The target is a DUF2384 domain-containing protein from Gammaproteobacteria.

Target sequence: MVHRLTDPFSSLQRLSQSVVQAGEMLGLYRAEVARLLGLQCEDVGALFEGRNLLVEGSDAWDRAEQFIRLYQALHERMEGDGVRMYHWLRAESGEFGSSPFLLMVDEGRLADVLAYLEQG

Starting minibinder: MSLEELREELEKAKREKKFIELIEILGEAMEKEESQNIKIEIYNLAAEAAKAIASSGFSPEEKEKIKREFKKKFPDIGDAIALRIR

Predicted starting complex, target first:
């Protein structure tokens, strides 16, 4: 069962926790979260262990906000079905010529995936 | 095996276009490793290997064999790594 995340604009702590939770719900490894946020290994490790927070105004903060919006849009589109969300993310899309997963994790195109999901 | 030595094995595999032994080496290194930071680095080496395989002109049959090796030797991340081999 995949739970709806809390509203990310409530606190800095909540955004950091929301990123960790969303990553876990989507089956992303720490390395994959690090890549999508542009974080170094030690920074993402500390984030997952609750010893560090995303820095407001940083590039990683901006990507985290986009990632949470993406999670929320995907969750709504898939009616909260975590299995459908997991597979959609990893399935090759004719729209992109690749999977949304690879666009987000390897190609720095998180914003493009978000835009696709938000347009409806 | 150090990250430097693993990098050398990756570069050798890229030059020779022979990746099965590399996947075995990286998988063993991942299995034995306790440091999460080093596991992240091993993931990145595996991902780099998968991208090199994708662009190296292997046949679909060869790519499927290589993807199966990733899935076998990396029980946790192998499916994710193999997504790069299109």
């Amino acid at each position: 069962m995949v739970h709806r995340l809390t509203d990310p604009f409530s606190s800095l702590q909540r955004l950091s926790q929301s990123v960790v939770q969303a990553g876990e719900m989507l089956g992303l490894y720490r390395a994959e979260v690090a890549r999508l946020l542009g974080l170094q290994c030690e920074d993402v490790g500390a984030l997952f262990e609750g010893r560090n927070l995303l820095v407001e105004g940083s590039d990683a903060w901006d990507r985290a906000e986009q990632f949470i919006r993406l999670y929320q849009a995907l969750h709504e589109r898939m009616e909260g079905d975590g299995v459908r969300m997991y597979h959609w993310l990893r399935a090759e899309s004719g729209e992109f010529g690749s999977s949304p997963f690879l666009l987000m994790v390897d190609e720095g195109r998180l914003a493009d995936v978000l835009a696709y999901l938000e347009q409806g | 095996m150090s990250l430097e030595e693993l990098r050398e094995e990756l570069e050798k595999a890229k030059r020779e276009k022979k990746f099965i032994e590399l996947i075995e080496i990286l998988g063993e290194a991942m299995e034995k490793e306790e440091s999460q930071n080093i596991k992240i680095e091993i993931y990145n080496l595996a991902a780099e290997a998968a991208k090199a395989i994708a662009s190296s002109g292997f046949s679909p049959e060869e790519k499927e064999k290589i993807k199966r090796e990733f899935k076998k030797k990396f029980p946790d991340i192998g499916d994710a790594i193999a997504l790069r081999i299109r």

Every structure and outcome here is a model's prediction, untested by experiment.

## Round 1: position 40

We begin with aspartate in place of the binder's Ile40, which the model says strengthens the interface. Isoleucine, on helix 3, rests against the target's Arg30, Ala31 and Cys41. Aspartate still touches Ala31 and Cys41, and its negative charge forms a salt bridge with Arg30, probably the source of the gain. This becomes the parent, the design we build on.

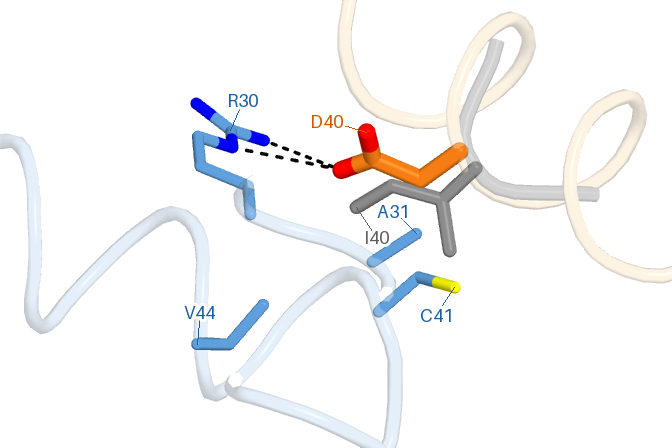
Aspartate (orange) in place of Ile40 (gray), with target Arg30, Ala31 and Cys41 in blue. These views use one predicted model apiece and draw its polar contacts as dashes; the description keeps to bonds found in a majority of the models.

## Round 2: position 83

If the binder is given phenylalanine in place of Leu83, it is expected to bind far worse than the parent. This helix 5 leucine lies against the target's Arg90 and Phe101. The ring also reaches Ser99 and Leu102, so the contacts alone don't explain the loss.

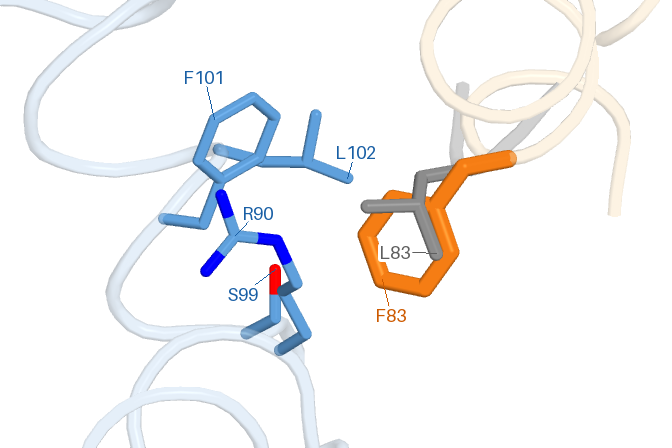
Phenylalanine in place of Leu83, with target Arg90, Ser99, Phe101 and Leu102.

## Round 3: position 40

For leucine in place of Asp40, predicted binding is far lower. Leucine still meets the target's Ala31 and Cys41 but has no charge to offer Arg30. Nearby, the binder's Gln36 loses touch with Arg30, and its Glu41 with Cys41.

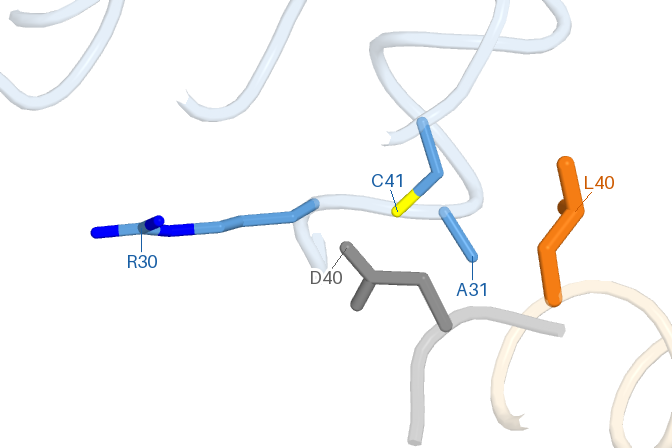
Leucine in place of Asp40, with target Arg30, Ala31 and Cys41.

## Round 4: positions 36, 41, 44, 84

Now take glutamate in place of Gln36, arginine in place of Glu41, phenylalanine in place of Asn44 and proline in place of Arg84. Per the model, binding moves sharply downward, with no reliable placement on the target. In the parent, Asn44 hydrogen-bonds to target Arg35, and Arg84 pairs with target Asp106. Either loss could matter, as could proline straining helix 5.

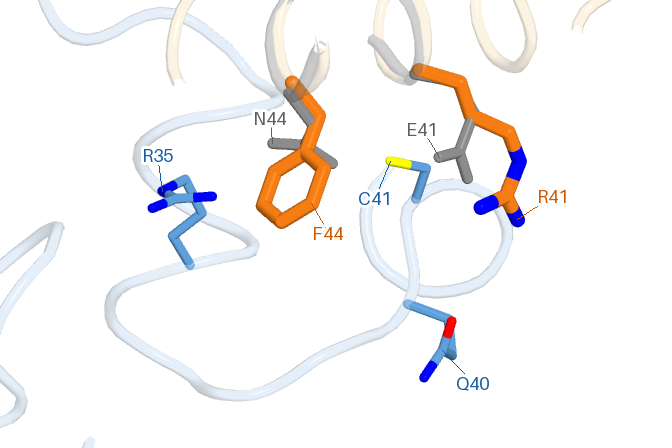
Phenylalanine at 44 and arginine at 41, overlaid on the parent's pose, with target Arg35, Gln40 and Cys41.

## Round 5: position 86

Glutamine in place of Arg86 leaves a much weaker predicted binder. Arginine, at the chain's end, hydrogen-bonds to the backbone of target Gly97 and leans on Ser98. Glutamine only grazes target Glu92, suggesting that arginine's reach or charge matters.

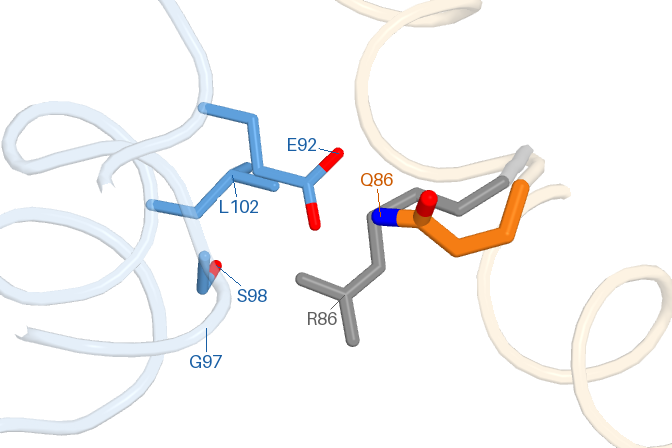
Glutamine in place of Arg86, with target Glu92, Gly97 and Ser98.

## Round 6: positions 40, 41, 51, 77

Next come phenylalanine in place of Asp40, isoleucine in place of Glu41, arginine in place of Lys51 and methionine in place of Ile77. The set seems to hurt modelled binding badly, and no trustworthy complex emerges. Removing the partner of target Arg30 is one suspect among several.

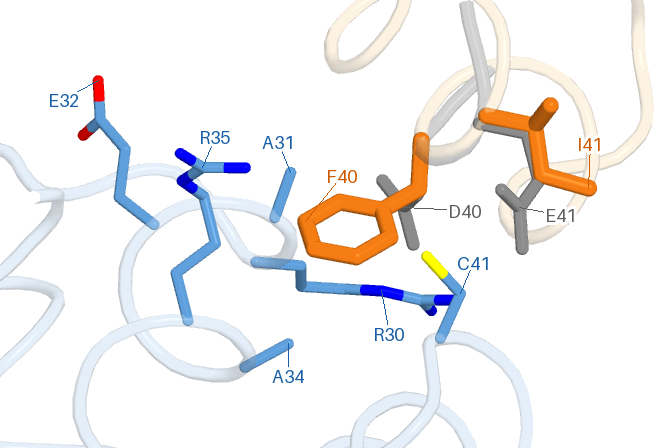
Phenylalanine at 40 and isoleucine at 41, overlaid on the parent's pose, with target Arg30, Ala31 and Cys41.

## Round 7: position 86

The model says tyrosine in place of Arg86 greatly weakens the interface, leaving the binder's position uncertain. A neutral ring apparently cannot stand in for arginine beside the target's Gly97 and Ser98.

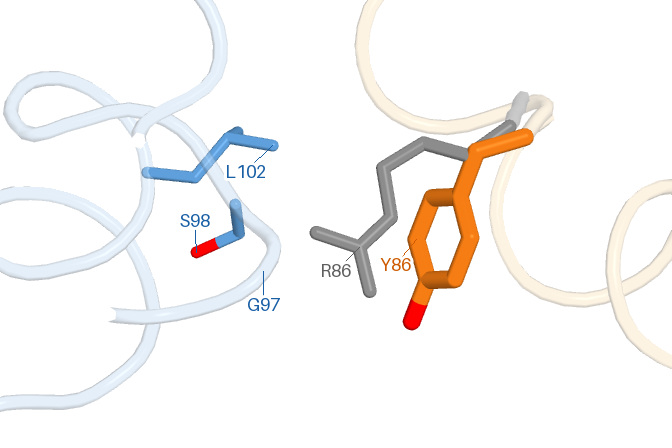
Tyrosine in place of Arg86, with target Gly97, Ser98 and Leu102.

## Round 8: position 40

Given alanine in place of Asp40, the binder is expected to bind worse. Alanine keeps contact with target Ala31 and Cys41 but forfeits the Arg30 salt bridge. The binder's Leu83 newly touches target Leu102, which apparently doesn't compensate. The drop is milder than with leucine, so bulk may carry its own cost.

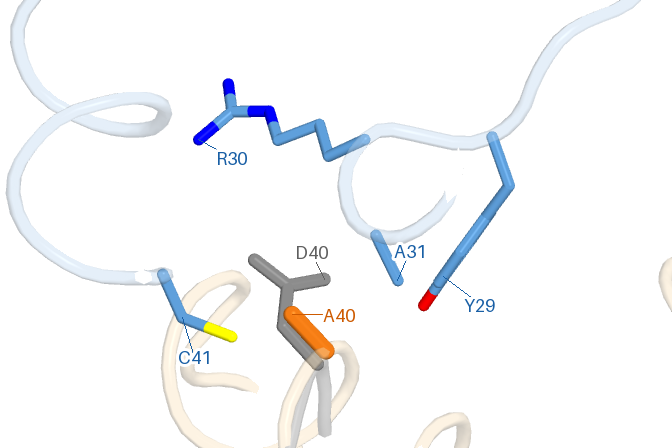
Alanine in place of Asp40, with target Arg30, Ala31 and Cys41.

## Round 9: positions 37, 40, 77, 78

For glutamate in place of Asn37, arginine in place of Asp40, asparagine in place of Ile77 and alanine in place of Gly78, computed binding is far lower, without a dependable structure. The parent's Asn37 and Asp40 both engage target Arg30. Arginine at 40 could repel it, though that change isn't isolated.

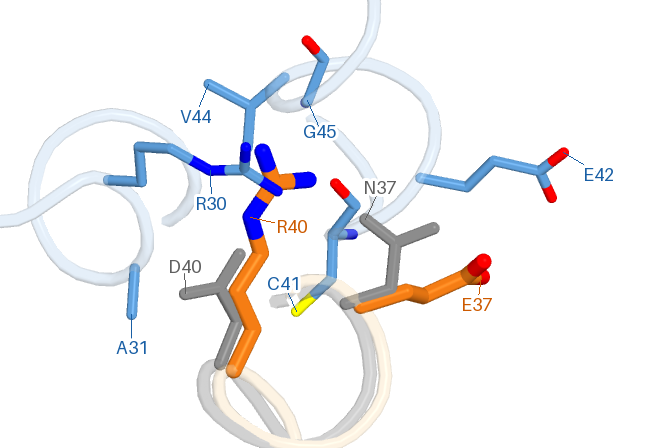
Arginine at 40 and glutamate at 37, overlaid on the parent's pose, with target Arg30, Cys41 and Glu42.

## Round 10: positions 40, 77, 84, 86

Consider lysine in place of Asp40, leucine in place of Arg84, and valine in place of both Ile77 and Arg86. Predicted binding falls far below the parent's, and the arrangement is unresolved. The binder gives up its partners for target Arg30, Asp106 and Gly97 together, so we cannot divide the blame.

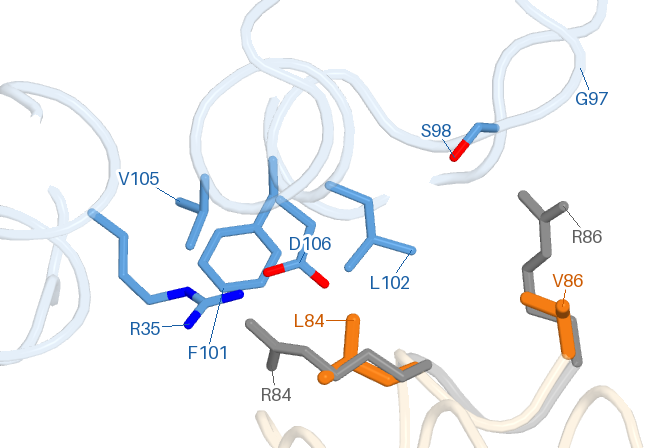
Leucine at 84 and valine at 86, overlaid on the parent's pose, with target Gly97, Leu102 and Asp106.

## Round 11: position 43

Aspartate in place of Tyr43 leaves a far weaker binder in the model, with no convincing fit. This helix 3 tyrosine covers the target's Ala31 and Glu32 and hydrogen-bonds to the latter. Aspartate removes the ring and probably sets negative charge against negative charge.

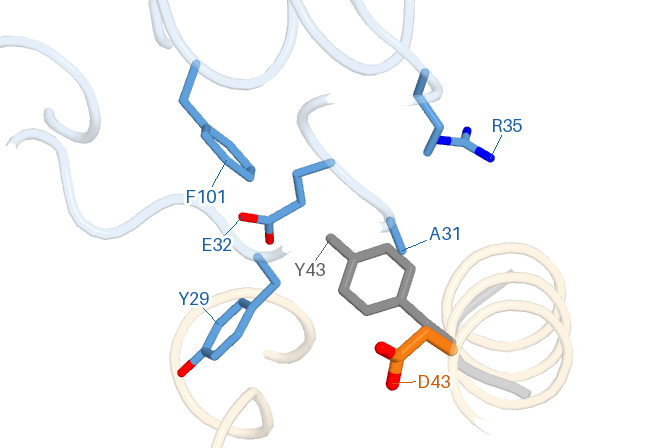
Aspartate in place of Tyr43, overlaid on the parent's pose, with target Ala31 and Glu32.

## Round 12: positions 40, 41, 43, 83

Here we have asparagine in place of Asp40, threonine in place of Glu41, valine in place of Tyr43 and isoleucine in place of Leu83. Together they seem very damaging to predicted binding, and the geometry is unsettled. Asparagine lacks the charge for target Arg30, and valine the hydroxyl for target Glu32; either could contribute.

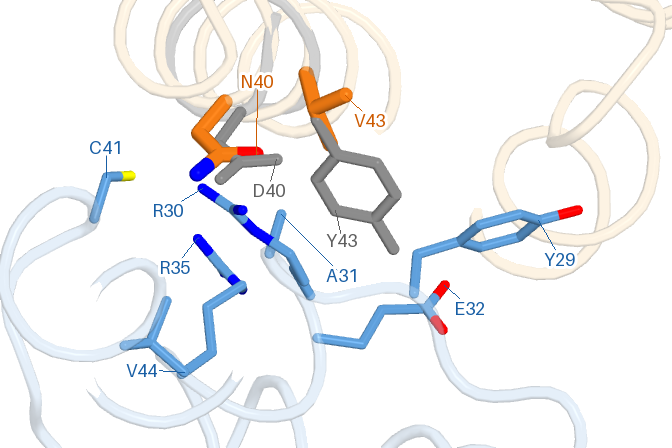
Asparagine at 40 and valine at 43, overlaid on the parent's pose, with target Arg30, Ala31 and Glu32.

## Round 13: positions 41, 43, 44, 51

Take methionine in place of Glu41, leucine in place of both Tyr43 and Asn44, and valine in place of Lys51. The model says these severely weaken the interface, and it cannot place the binder reliably. Oily side chains plausibly suit this charged patch poorly, being unable to hydrogen-bond to target Glu32 and Arg35.

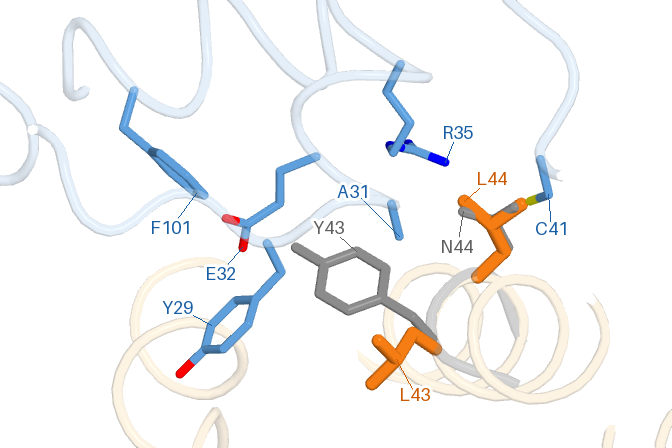
Leucines at 43 and 44, overlaid on the parent's pose, with target Glu32 and Arg35.

## Round 14: positions 3, 36, 37, 83

If the binder gets isoleucine in place of Leu3, aspartate in place of Asn37, and glutamate in place of both Gln36 and Leu83, it is expected to bind far worse. No clear docking results. The acids replace residues touching target Arg30 and Arg90, so a nearby arginine apparently doesn't guarantee that acid helps.

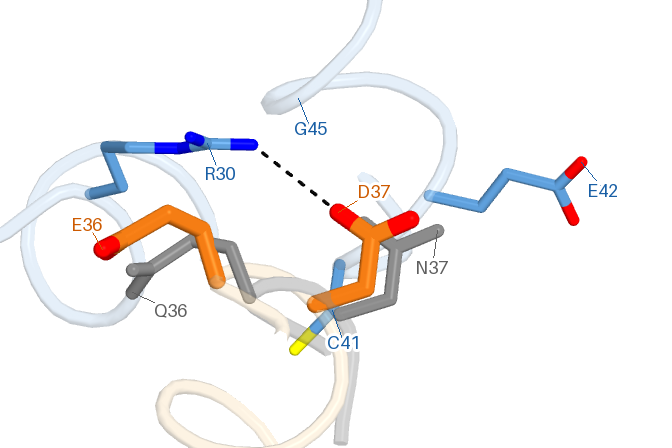
Aspartate at 37 and glutamate at 36, with target Arg30, Cys41 and Glu42.

## Round 15: positions 2, 7, 74, 80

For threonine in place of Ser2, lysine in place of Arg7, leucine in place of Phe74 and aspartate in place of Ala80, predicted binding is far higher. Alanine, on helix 5, only brushes the target's Tyr29, Glu32 and Phe101. Aspartate sits against Phe101 and Glu32, despite the latter's like charge, and forms a salt bridge with Arg90. Target Arg35 also gains contact with binder Tyr43 and loses a like-charged neighbour, binder Lys51.

The other changed residues make no lasting contact with the target, so Asp80 is a plausible contributor, but it isn't tested alone. All four changes enter the new parent.

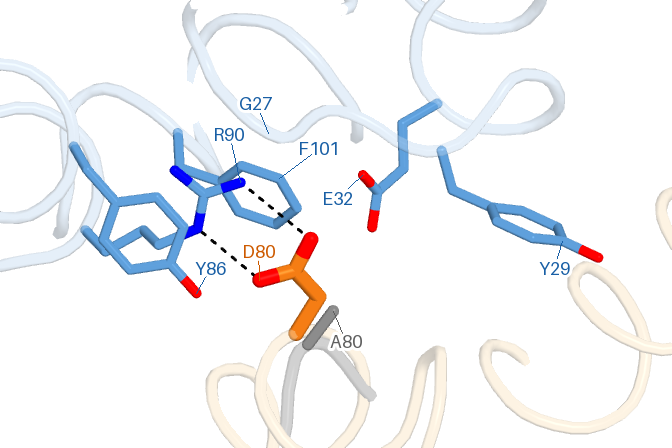
Aspartate in place of Ala80, with target Tyr29, Glu32, Arg90 and Phe101.

## Round 16: position 80

Per the model, proline in place of Asp80 sends binding steeply down from the new parent. Proline touches target Tyr29 instead of pairing with Arg90. Around target Arg35, the binder's Tyr43 contact disappears and its Lys51 draws close again. A regained backbone hydrogen bond from binder Asp76 to Tyr29 apparently cannot compensate. This supports a role for Asp80, although proline may also distort the helix.

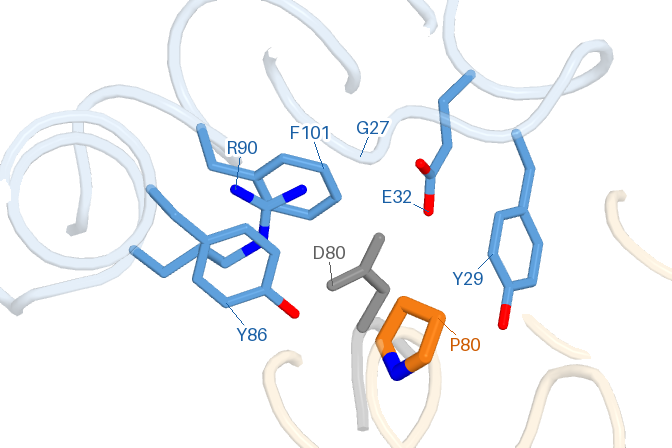
Proline in place of Asp80, with target Tyr29, Glu32 and Arg90.

## Round 17: positions 39, 43, 44, 77

Phenylalanine in place of both Lys39 and Ile77, asparagine in place of Tyr43 and tryptophan in place of Asn44 leave a much weaker predicted binder. Tryptophan spreads across target Ala31, Ala34, Arg35 and Cys41, both phenylalanines meet Tyr29, and binder Glu48 pairs with Arg35. But position 43 loses its hydrogen bond to target Glu32, and Asp80 its salt bridge to target Arg90. Those losses may outweigh the gains.

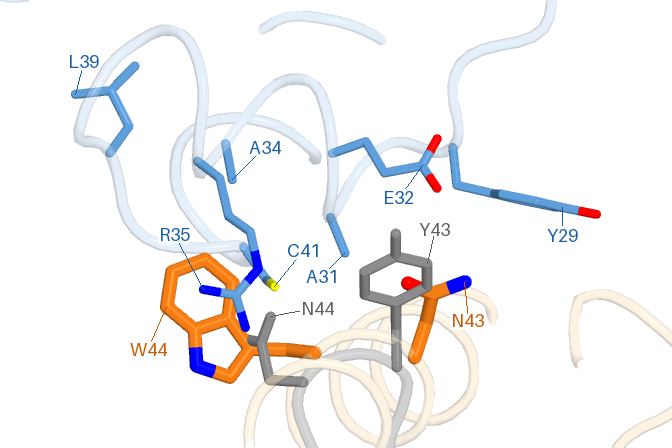
Asparagine at 43 and tryptophan at 44, with target Tyr29, Ala31, Glu32 and Arg35.

## Round 18: position 86

Methionine in place of Arg86 seems to hurt computed binding severely, leaving the complex ill-defined. The parent's arginine hydrogen-bonds to target Ser98 and the Gly97 backbone. Methionine's side chain is long but cannot donate such bonds, so length alone appears insufficient.

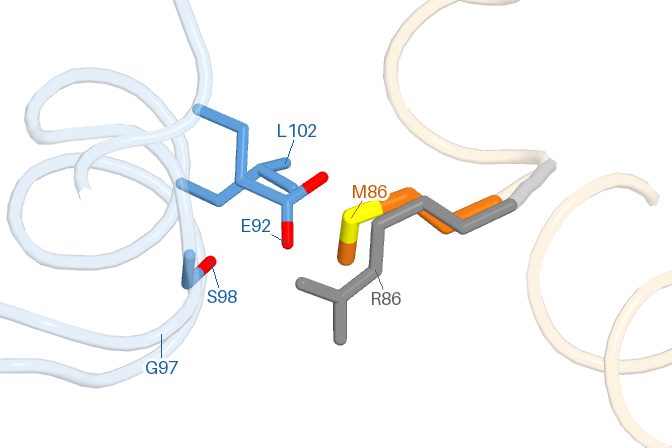
Methionine in place of Arg86, overlaid on the parent's pose, with target Gly97 and Ser98.

## Round 19: positions 30, 51, 83, 84

Now consider phenylalanine in place of both Met30 and Leu83, isoleucine in place of Lys51 and lysine in place of Arg84. The model says they greatly weaken the interface, and offers no credible arrangement. Phenylalanine at 83 is already unfavorable alone, and lysine may pair differently with target Asp106, but the effects can't be separated.

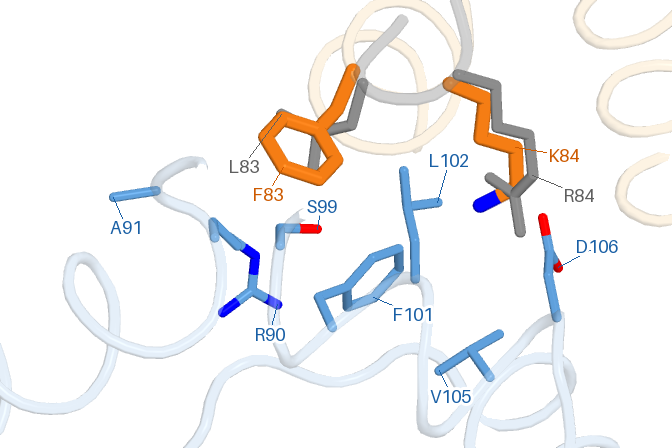
Lysine at 84 and phenylalanine at 83, overlaid on the parent's pose, with target Arg90, Phe101 and Asp106.

## What this target wants

The best design comes from round 15 and is predicted to bind far better than the start. It carries Asp40 from round 1, plus Thr2, Lys7, Leu74 and Asp80.

Final sequence: MTLEELKEELEKAKREKKFIELIEILGEAMEKEESQNIKDEIYNLAAEAAKAIASSGFSPEEKEKIKREFKKKLPDIGDDIALRIR

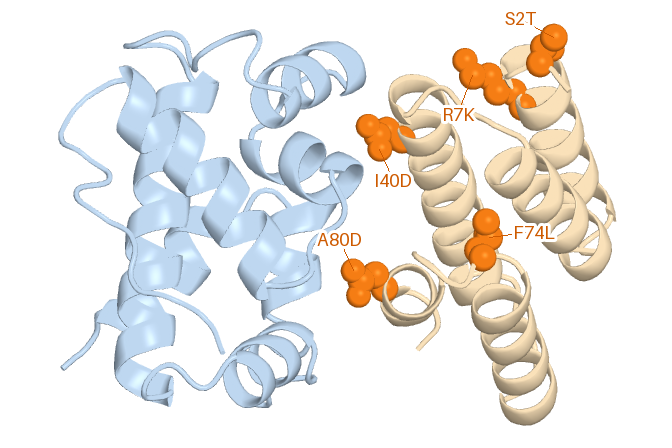
The final complex, target pale blue and binder pale orange, with side chains that differ from the start as orange spheres.

On the binder's helix 3, the predictions favor a short acid at 40 facing target Arg30, and tyrosine at 43 bonding to target Glu32. Toward the chain's end, they favor aspartate at 80 facing target Arg90, leucine at 83 against target Phe101, and arginine at 86 reaching the target's Gly97 and Ser98. The binder's Asn44 and Arg84 also look worth keeping, though they are only ever changed in groups.

They disfavor losing the charge at 40, aspartate at 43, proline at 80, phenylalanine at 83 and neutral replacements at 86. On this charged surface, well-placed salt bridges and hydrogen bonds appear to count for more than added hydrophobic bulk.